# Fitting a minibinder to the strand edge and loops of Endonuclease V

An exposed strand edge needs backbone hydrogen bonds, while the greasy side chains around it need covering without stranding nearby polar groups. That was the problem on Endonuclease V from Frankliniella fusca, where the site combined a strand around V102 with loops around F24 and P159.

Target sequence: MADSNIVIVLLALSCSEGRRIQSFAGPYIVVPKKLYDCESYDSEKLAWTYKARATHYKPTQPLDPIRFTGNITGRALINDSSQVSFKLDIRSNNQWKHNALVLNFVKGTGCTTLFKAAPFVADFMGYLYSPIPCAMKPGFFAFRDMPVQIQFRNVPAFPYGEYRTHFEVKDYGGAYPLFCSSGEAMVIPKP

Starting minibinder: MGVELKFNKFKKLPEERIEQLEEEIKKAKEKGNEKEVERLERLKEEQERQMEEFFEGLEDQFLKQ

The predicted pose of the binder on its target:
């Protein structure tokens, strides 16, 4: 039998949460949830492979950065002759709304535009990244408990929600990608 | 040359959310709840500003470089 105080608190929480409209966009942080292989490709055959996991986001310690552990291995050069594509799906009404945002870094700017828009990617590449000329060089880089804040340059506001991401890099004219990563993340209000 | 950016479906999100806010403002006005009307109208204005910043940020990042 539930304590009377517990029942009263639960009823109050239900009432206060049920109908009040909150902000849907603004200053944000990105909380990774899942990383998984791209369905369309055999991940072991890609020129670039990686493994990564992130620490759990702690709402009670909002200034503690999310930390990543893993590694990345590359067997092919990625540079500005590469084609980069990025897609977001957003969760709405218990369904994925496909292609909410699609970016293609076309024709001679792929590497430069990627690292400019998403500077945090350089943290995952370490010494494999070279900015001028822009390159992701073949090799191996490992990271352990590496603090990374996922922030996009010149994007100070973002719609809050649950997102599914898809990221590909191809050689120009290539049919099979050099690199592919899929995942899920939450975008939540900045504390 | 440069970047191809498509976000037409993403633009639909704020339209739907603003419509929801407008409906809630209508309901609050019908009930005579002036405090809730003020709160929701401020929230609507603020959310419109945030979405403008988001889309302007994407355009500045990828289309005005």
């Amino acid at each position: 039998m539930a304590d009377s105080n517990i029942v009263i608190v639960l009823l109050a929480l239900s009432c206060s949460e049920g109908r009040r409209i909150q902000s849907f966009a603004g200053p944000y942080i990105v909380v990774p949830k899942k990383l998984y292989d791209c369905e369309s490709y055999d991940s072991e055959k890609l020129a670039w492979t990686y493994k990564a996991r992130a620490t759990h986001y702690k709402p009670t310690q909002p200034l503690d950065p999310i930390r990543f552990t893993g590694n990345i291995t590359g067997r092919a050069l990625i540079n500005d002759s590469s084609q980069v594509s990025f897609k977001l799906d957003i969760r709405s009404n218990n369904q994925w709304k496909h292609n909410a945002l699609v970016l293609n870094f076309v024709k001679g700017t792929g590497c430069t535009t990627l690292f400019k828009a998403a500077p945090f990617v350089a943290d995952f590449m370490g010494y494999l990244y070279s900015p001028i000329p822009c390159a992701m060089k073949p090799g191996f880089f490992a990271f352990r408990d590496m603090p990374v804040q996922i922030q996009f340059r010149n994007v100070p506001a973002f719609p809050y929600g649950e997102y599914r991401t898809h990221f590909e890099v191809k050689d120009y004219g290539g049919a099979y990608p050099l690199f592919c990563s899929s995942g899920e993340a939450m975008v939540i209000p900045k504390p | 040359m440069g970047v191809e950016l498509k976000f037409n479906k993403f633009k639909k999100l704020p339209e739907e959310r603003i419509e929801q806010l407008e409906e809630e403002i209508k309901k609050a006005k019908e009930k005579g709840n002036e405090k809730e009307v003020e709160r929701l109208e401020r929230l609507k204005e603020e959310q419109e500003r945030q979405m403008e910043e988001f889309f302007e940020g994407l355009e500045d990042q990828f289309l005005k470089q």

The binder paired a short strand with the target's strand and laid two helices across the loops. All structures and outcomes here were computed, so a prediction rather than an assay decided each comparison.

## Candidate 1: F7V/F54L

Binder F7, in a loop, grazed target A100, while F54, in the second helix, rested on V155, A157, F158 and P159. The predicted result was a loss in binding relative to the start.

V7 reached target L101, but L54 kept only F158 and P159. Reduced loop coverage may have been the cost, and both replacements were dropped.

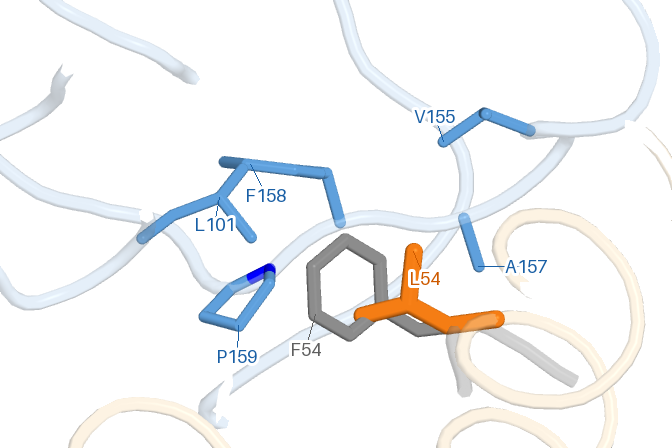
F54L is shown with the old side chain gray, the new one orange, and target L101, V155 and A157 to P159 blue. Throughout, dashed lines are the polar contacts of just the one model drawn; the discussion ignores those that don't recur across predictions.

## Candidate 2: R17Y/G57S

Binder R17, in the first helix, touched target F24, and G57, in the second, skimmed N154 and V155. With these replacements, modelled binding improved, making this the current lead.

Y17 spread over target I21, Q22, S23 and F24 and hydrogen-bonded to the Q22 backbone, while S57 made little contact. A ring with a polar tip plausibly suited this loop, although neither replacement was tested alone.

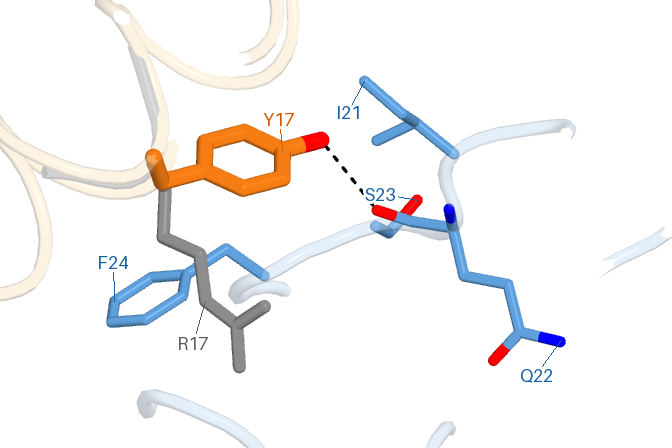
R17Y is shown beside target I21 to F24.

## Candidate 3: Y17F/M51W

Binder Y17 spanned target I21 to F24, and M51, in the second helix, touched F24. Per the model, binding moved sharply downward.

F17 kept only target F24 and lost the hydrogen bond, while W51 touched F24 and P159. The missing hydroxyl was a likely contributor, though tryptophan's bulk could also have mattered.

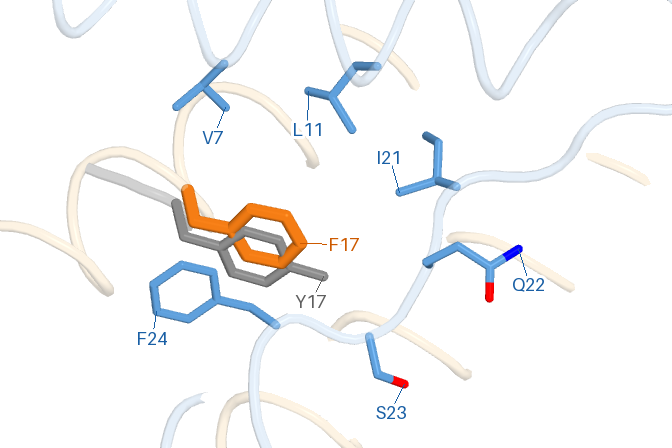
Y17F is shown with target I21 to F24, plus V7 and L11.

## Candidate 4: K9V/F10L

In the binder's first helix, K9 touched target K97 and A100, and F10 contacted I90, A100, L101, P159 and Y163. The prediction was a gain in binding, and both replacements were carried forward.

V9 retained target A100, and L10 retained I90, A100 and P159. Fewer contacts hardly explained a gain, but removing a positive charge beside target K97 may have helped.

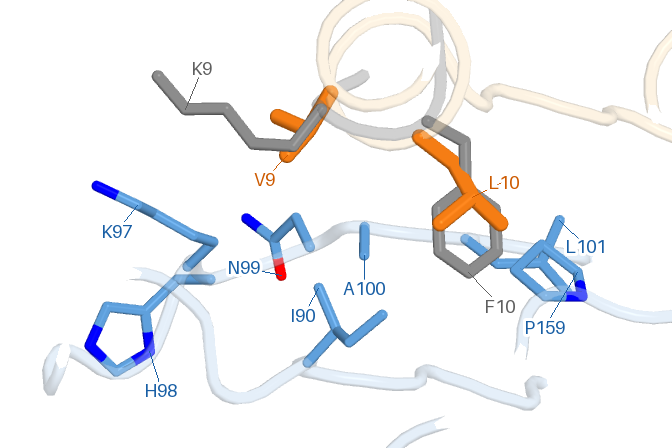
K9V/F10L is shown among target I90, K97 to L101, and P159.

## Candidate 5: F54Y/F62L

Binder F54 covered target V155 and A157 to P159, while F62, late in the second helix, sat against L103, F105, T113 and A117. This candidate was expected to bind far worse than the current lead.

It could not be placed reliably, leaving no new contacts to interpret. A hydroxyl may have been unwelcome in the nonpolar patch around binder position 54.

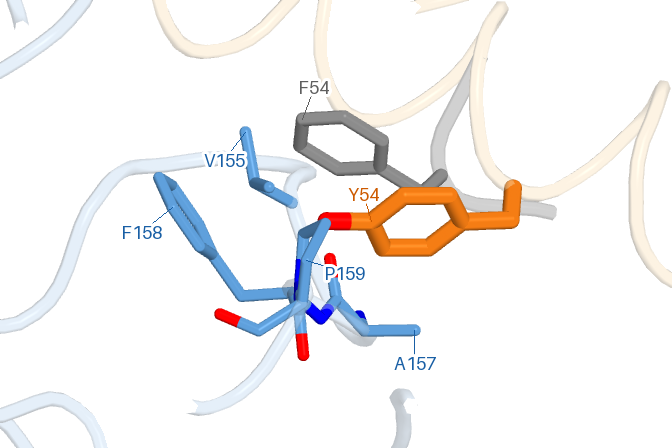
F54Y is overlaid on the earlier design's pose beside target V155 and A157 to P159.

## Candidate 6: Q47W/M51Y

Binder Q47, in the second helix, touched target S23 and F24 and hydrogen-bonded to the F24 and A25 backbone; M51 also met F24. Computed binding fell steeply.

No dependable bound arrangement emerged. Tryptophan cannot reproduce glutamine's paired donor and acceptor, and two larger rings may have crowded the loop.

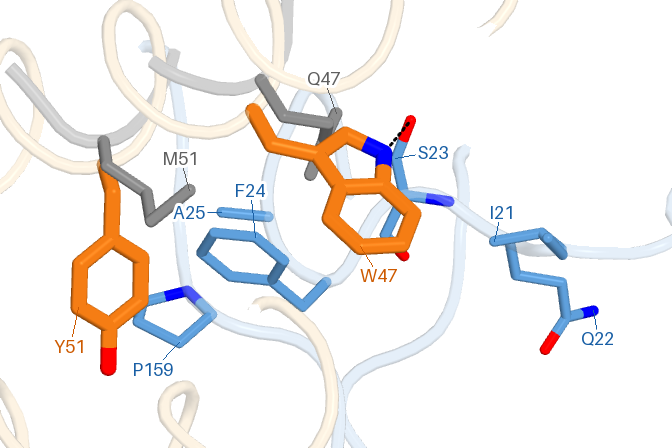
Q47W/M51Y is shown with target I21 to A25 and P159.

## Candidate 7: L5K/V9F/Q50E

L5 on the binder's strand touched target L103, V9 touched A100, and Q50 in the second helix met A25 and G26. The result was a large predicted loss.

F9 added target I90 and K97, and E50 added A157, but K5 left L103 and binder G2 lost its backbone bond to V106. Weakened strand pairing probably outweighed the additions.

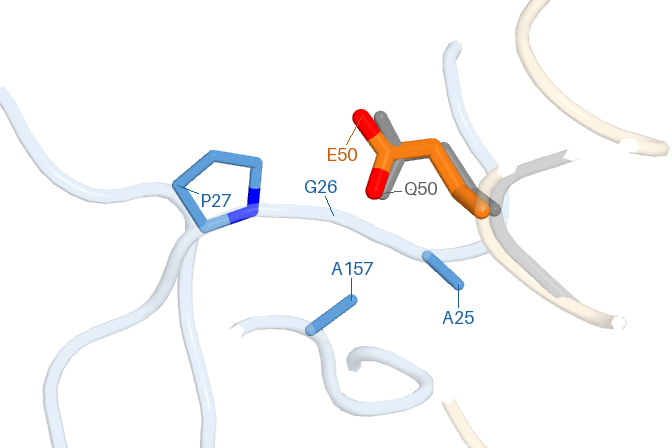
Q50E is shown near target A25, G26, P27 and A157.

## Candidate 8: V9P/E53H

Binder V9 touched target A100, and E53, in the second helix, lay against P156 and A157. With both replaced, the binder was modelled as binding much worse.

P9 touched target N99 and A100, while H53 had no lasting contact. Lost loop packing or proline's backbone constraints could have been responsible.

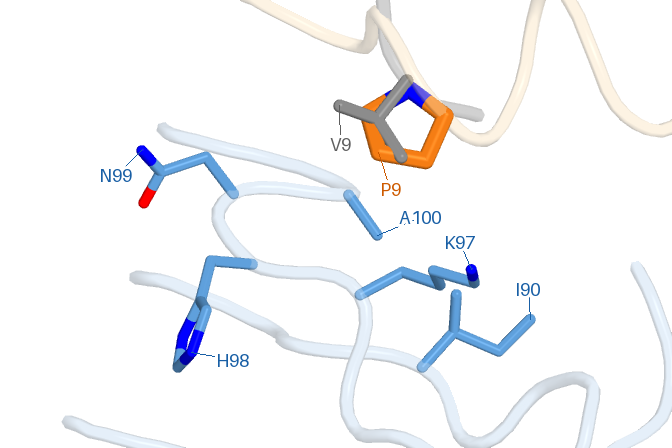
V9P is shown beside target I90 and K97 to A100.

## Candidate 9: V9W/F54M

Binder V9 rested on target A100, and F54 on V155 and A157 to P159. Predicted binding moved neither up nor down, so the current lead stayed.

W9 added target K97, M54 kept A157 to P159, and binder N8 gained a backbone bond to A100. Flexible, nonpolar methionine may have substituted adequately, or gains and losses may have cancelled.

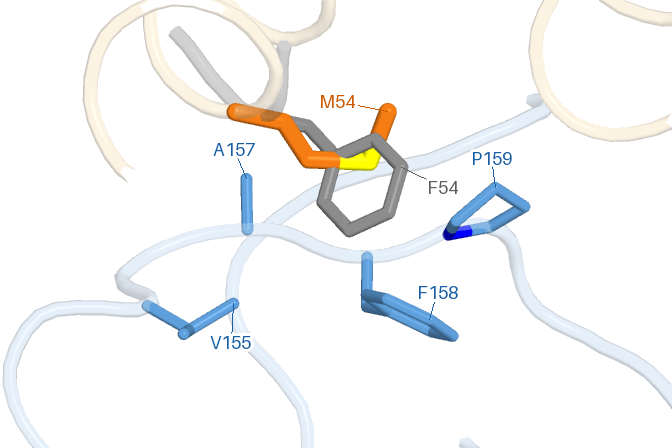
F54M is shown against target V155 and A157 to P159.

## Candidate 10: K6W/L40I/F62W

Binder K6 paired its backbone with target V102, L40 in the second helix grazed I21, and F62 touched L103, F105, T113 and A117. The computed outcome was a heavy loss.

W6 kept its bond and packed against target V102, and I40 met I21. W62 traded F105 and T113 for L101 and F152, while binder Y17 lost its packing on I21 to S23. Extra bulk may have shifted the whole binder.

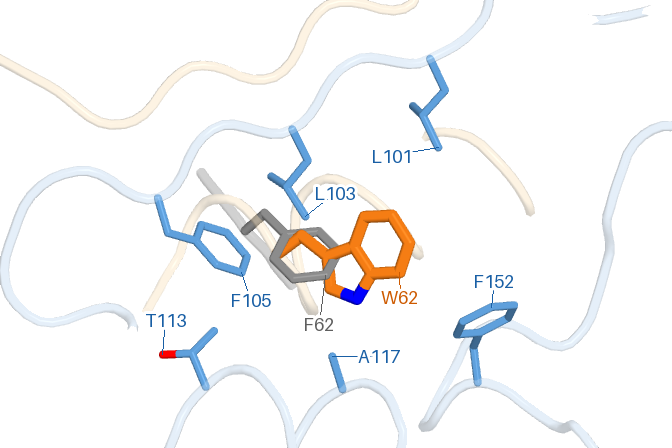
F62W is shown among target L101, L103, F105, T113, A117 and F152.

## Candidate 11: E16Q/Y17W/L58Q

Binder E16 had no persistent contact, its neighbour Y17 covered target I21 to F24, and L58 in the second helix brushed L101 and V155. This version was predicted to bind far worse.

W17 kept the bond to target Q22 but packed only on F24; contacts at binder positions 16 and 58 were unchanged. The hydrogen bond may have been insufficient without tyrosine's fit, though a polar Q58 could also have hurt.

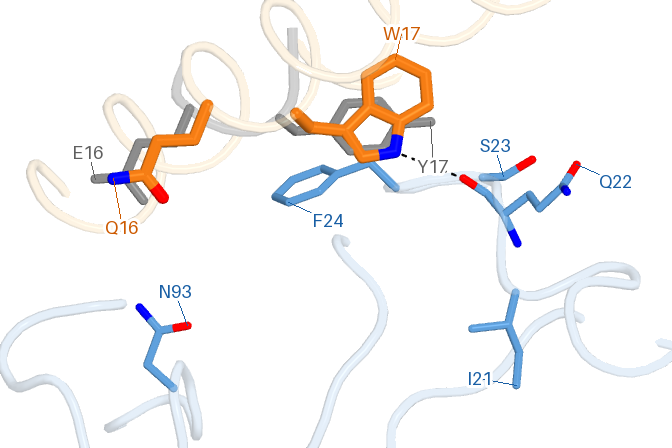
E16Q/Y17W is shown with target I21 to F24 and N93.

## Candidate 12: V3A/E46R/F54Y

V3 on the binder's strand touched target F105, E46 in the second helix skimmed S23, and F54 covered V155 and A157 to P159. Modelled binding dropped a long way.

A3 touched target L103 and F105, R46 had no stable partner, and Y54 lost V155. Both candidates carrying F54Y fared badly, which cast suspicion on the hydroxyl without isolating it.

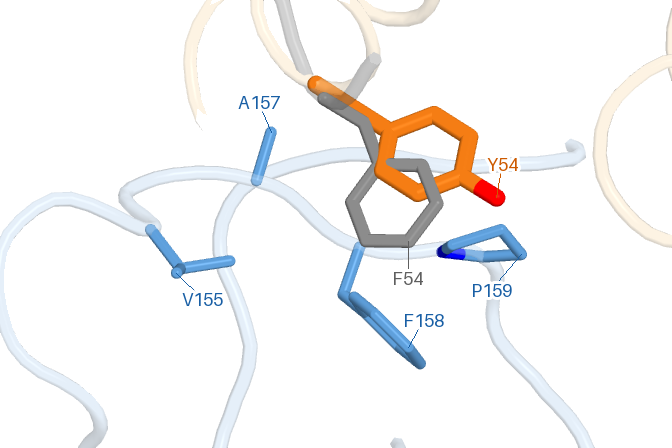
F54Y is shown beside target V155 and A157 to P159.

## Candidate 13: Y17A/F62W

Binder Y17 lay along target I21 to F24, and F62 against L103, F105, T113 and A117. The prediction was a large loss relative to the current lead.

A17 kept only target F24, and W62 only L103 and A117. Thinner packing in two separate patches was the likely cause.

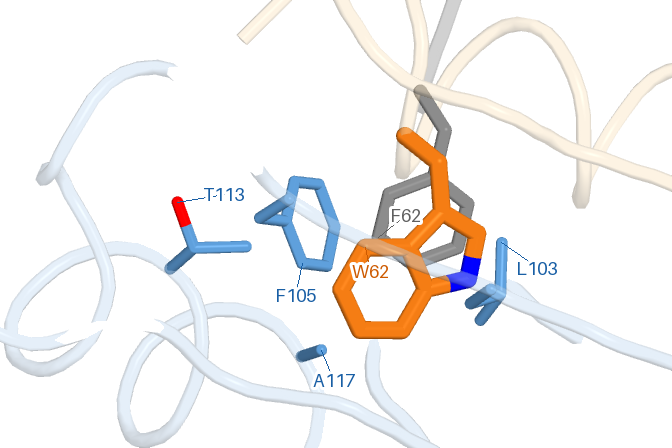
F62W is shown with target L103, F105, T113 and A117.

## Candidate 14: G2N/K6D/P14F

Binder G2, just before the strand, and K6 made backbone bonds to target V106 and V102, respectively; P14 in the first helix touched F24. With these replacements the binder was expected to bind better, and it became the current lead.

Both bonds persisted, N2 added target K107, and F14 met F24. Binder S57 also gained a bond to the N154 backbone. Aromatic packing, removal of a helical proline or the altered charge could each have contributed.

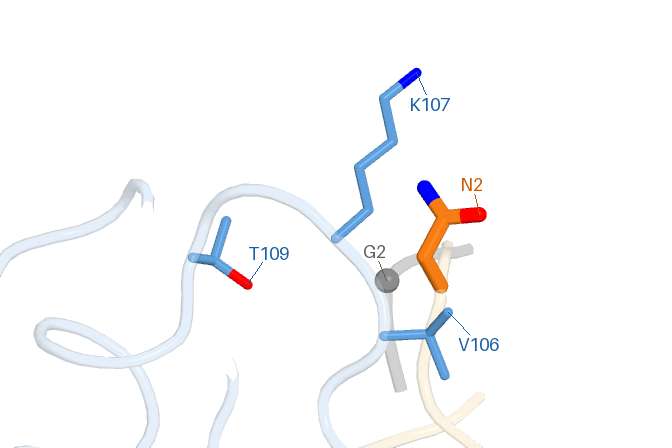
G2N is shown near target V106, K107 and T109.

## Candidate 15: Q20E/Q61V

Binder Q20, in the first helix, touched target I21, and Q61, in the second, hydrogen-bonded to the R153 backbone. Per the model, binding held level, and neither replacement was kept.

E20 still touched target I21, while V61 exchanged the bond for packing on A117 and N154, apparently an even trade.

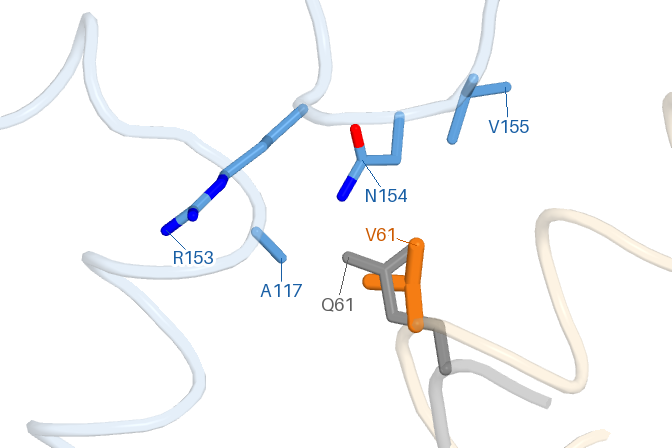
Q61V is shown beside target A117 and R153 to V155.

## Candidate 16: Y17D/E36D/R39F

Binder Y17 covered target I21 to F24. In the second helix, E36 formed a salt bridge with target R20, which binder R39 also touched despite their like charges. The result was a severe loss in predicted binding.

D17 kept only target F24, and D36 and F39 lost steady contact. Losing tyrosine's coverage was a plausible cause, perhaps compounded by releasing R20.

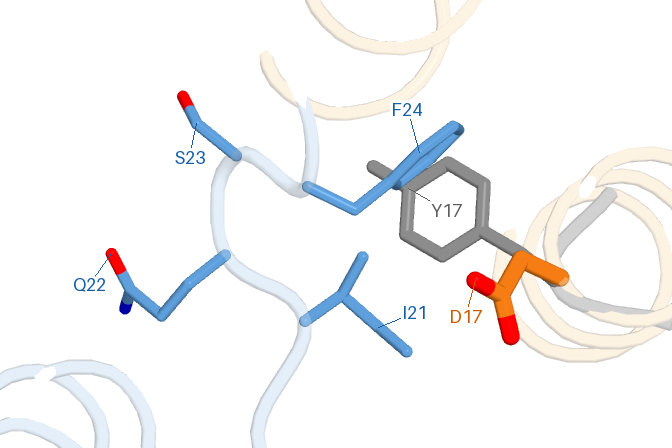
Y17D is shown against target I21 to F24.

## Candidate 17: E36Q/F62V

Binder E36 paired with target R20, and F62 touched L103, F105, T113 and A117. This candidate was modelled as binding about the same, leaving the current lead in place.

Q36 lost the salt bridge and merely brushed target R19, while V62 kept only F105. Neither the bridge nor the ring therefore seemed essential.

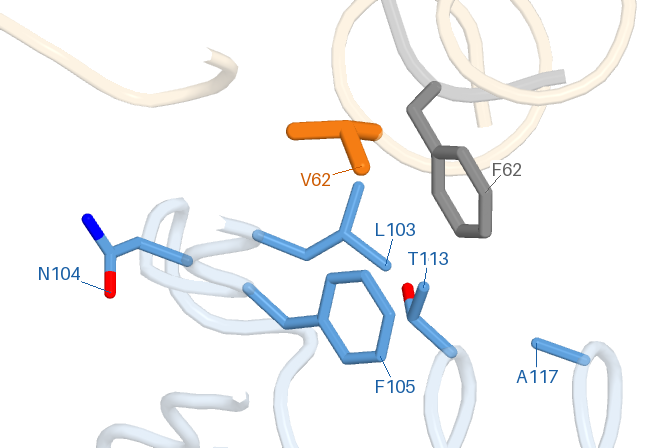
F62V is shown with target L103 to F105, T113 and A117.

## Candidate 18: D6Q/R39Y

Binder D6 made a backbone bond to target V102, and R39 lay against R20. Computed binding was essentially unmoved, and the replacements were not retained.

Q6 kept the bond and added packing on target V102, while Y39 only grazed R20 and I21. Position 6 appeared to work mainly through its backbone.

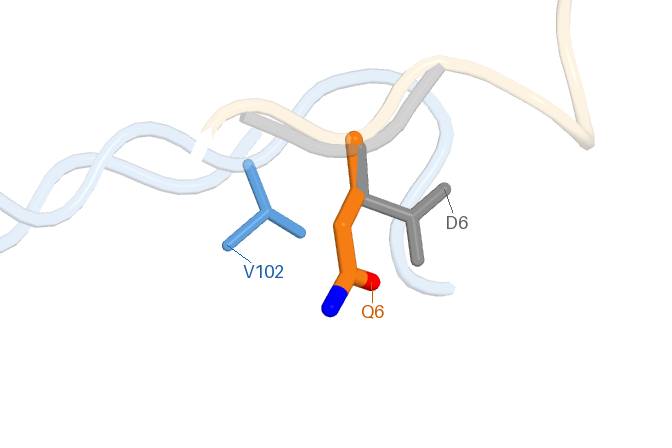
D6Q is shown beside target V102.

## The resulting design and what the target favors

Candidate 14 was the best overall, carrying G2N/K6D/K9V/F10L/P14F/R17Y/G57S. It was predicted to bind far better than the start, with a confidently modelled interface.

Final sequence: MNVELDFNVLKKLFEEYIEQLEEEIKKAKEKGNEKEVERLERLKEEQERQMEEFFESLEDQFLKQ

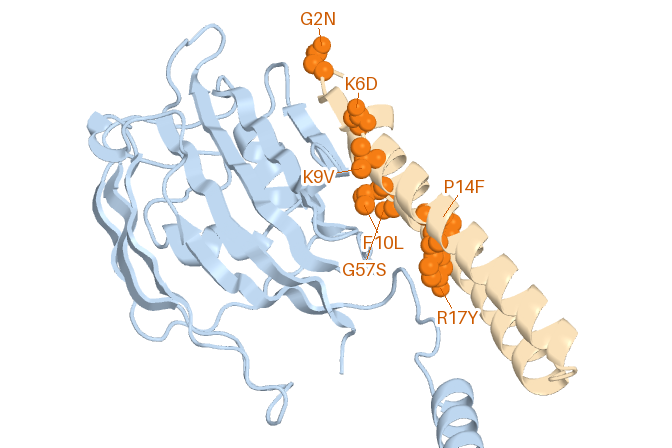
The final complex is shown with the target pale blue, the binder pale orange and side chains changed from the start as orange spheres.

The predictions favored a binder strand pairing through positions 2, 4 and 6 with target V106, N104 and V102, with nonpolar V3 and L5 covering F105 and L103. On the loop around target F24, they favored binder Y17 and Q47, which combined packing with hydrogen bonds to the backbone, supported by hydrophobic F14 and M51. Binder V9 and L10 suited the surface around target A100, and position 54 suited phenylalanine, or possibly methionine, against F158 and P159.

Because replacements always came in groups, the warnings are inferences. The predictions disfavored every candidate that replaced binder Y17, along with those carrying lysine at 5, proline at 9, large aromatics at 47 or 51, tyrosine or leucine at 54, or tryptophan at 62. Phenylalanine remained a sound choice at 62, although valine was tolerated in one combination.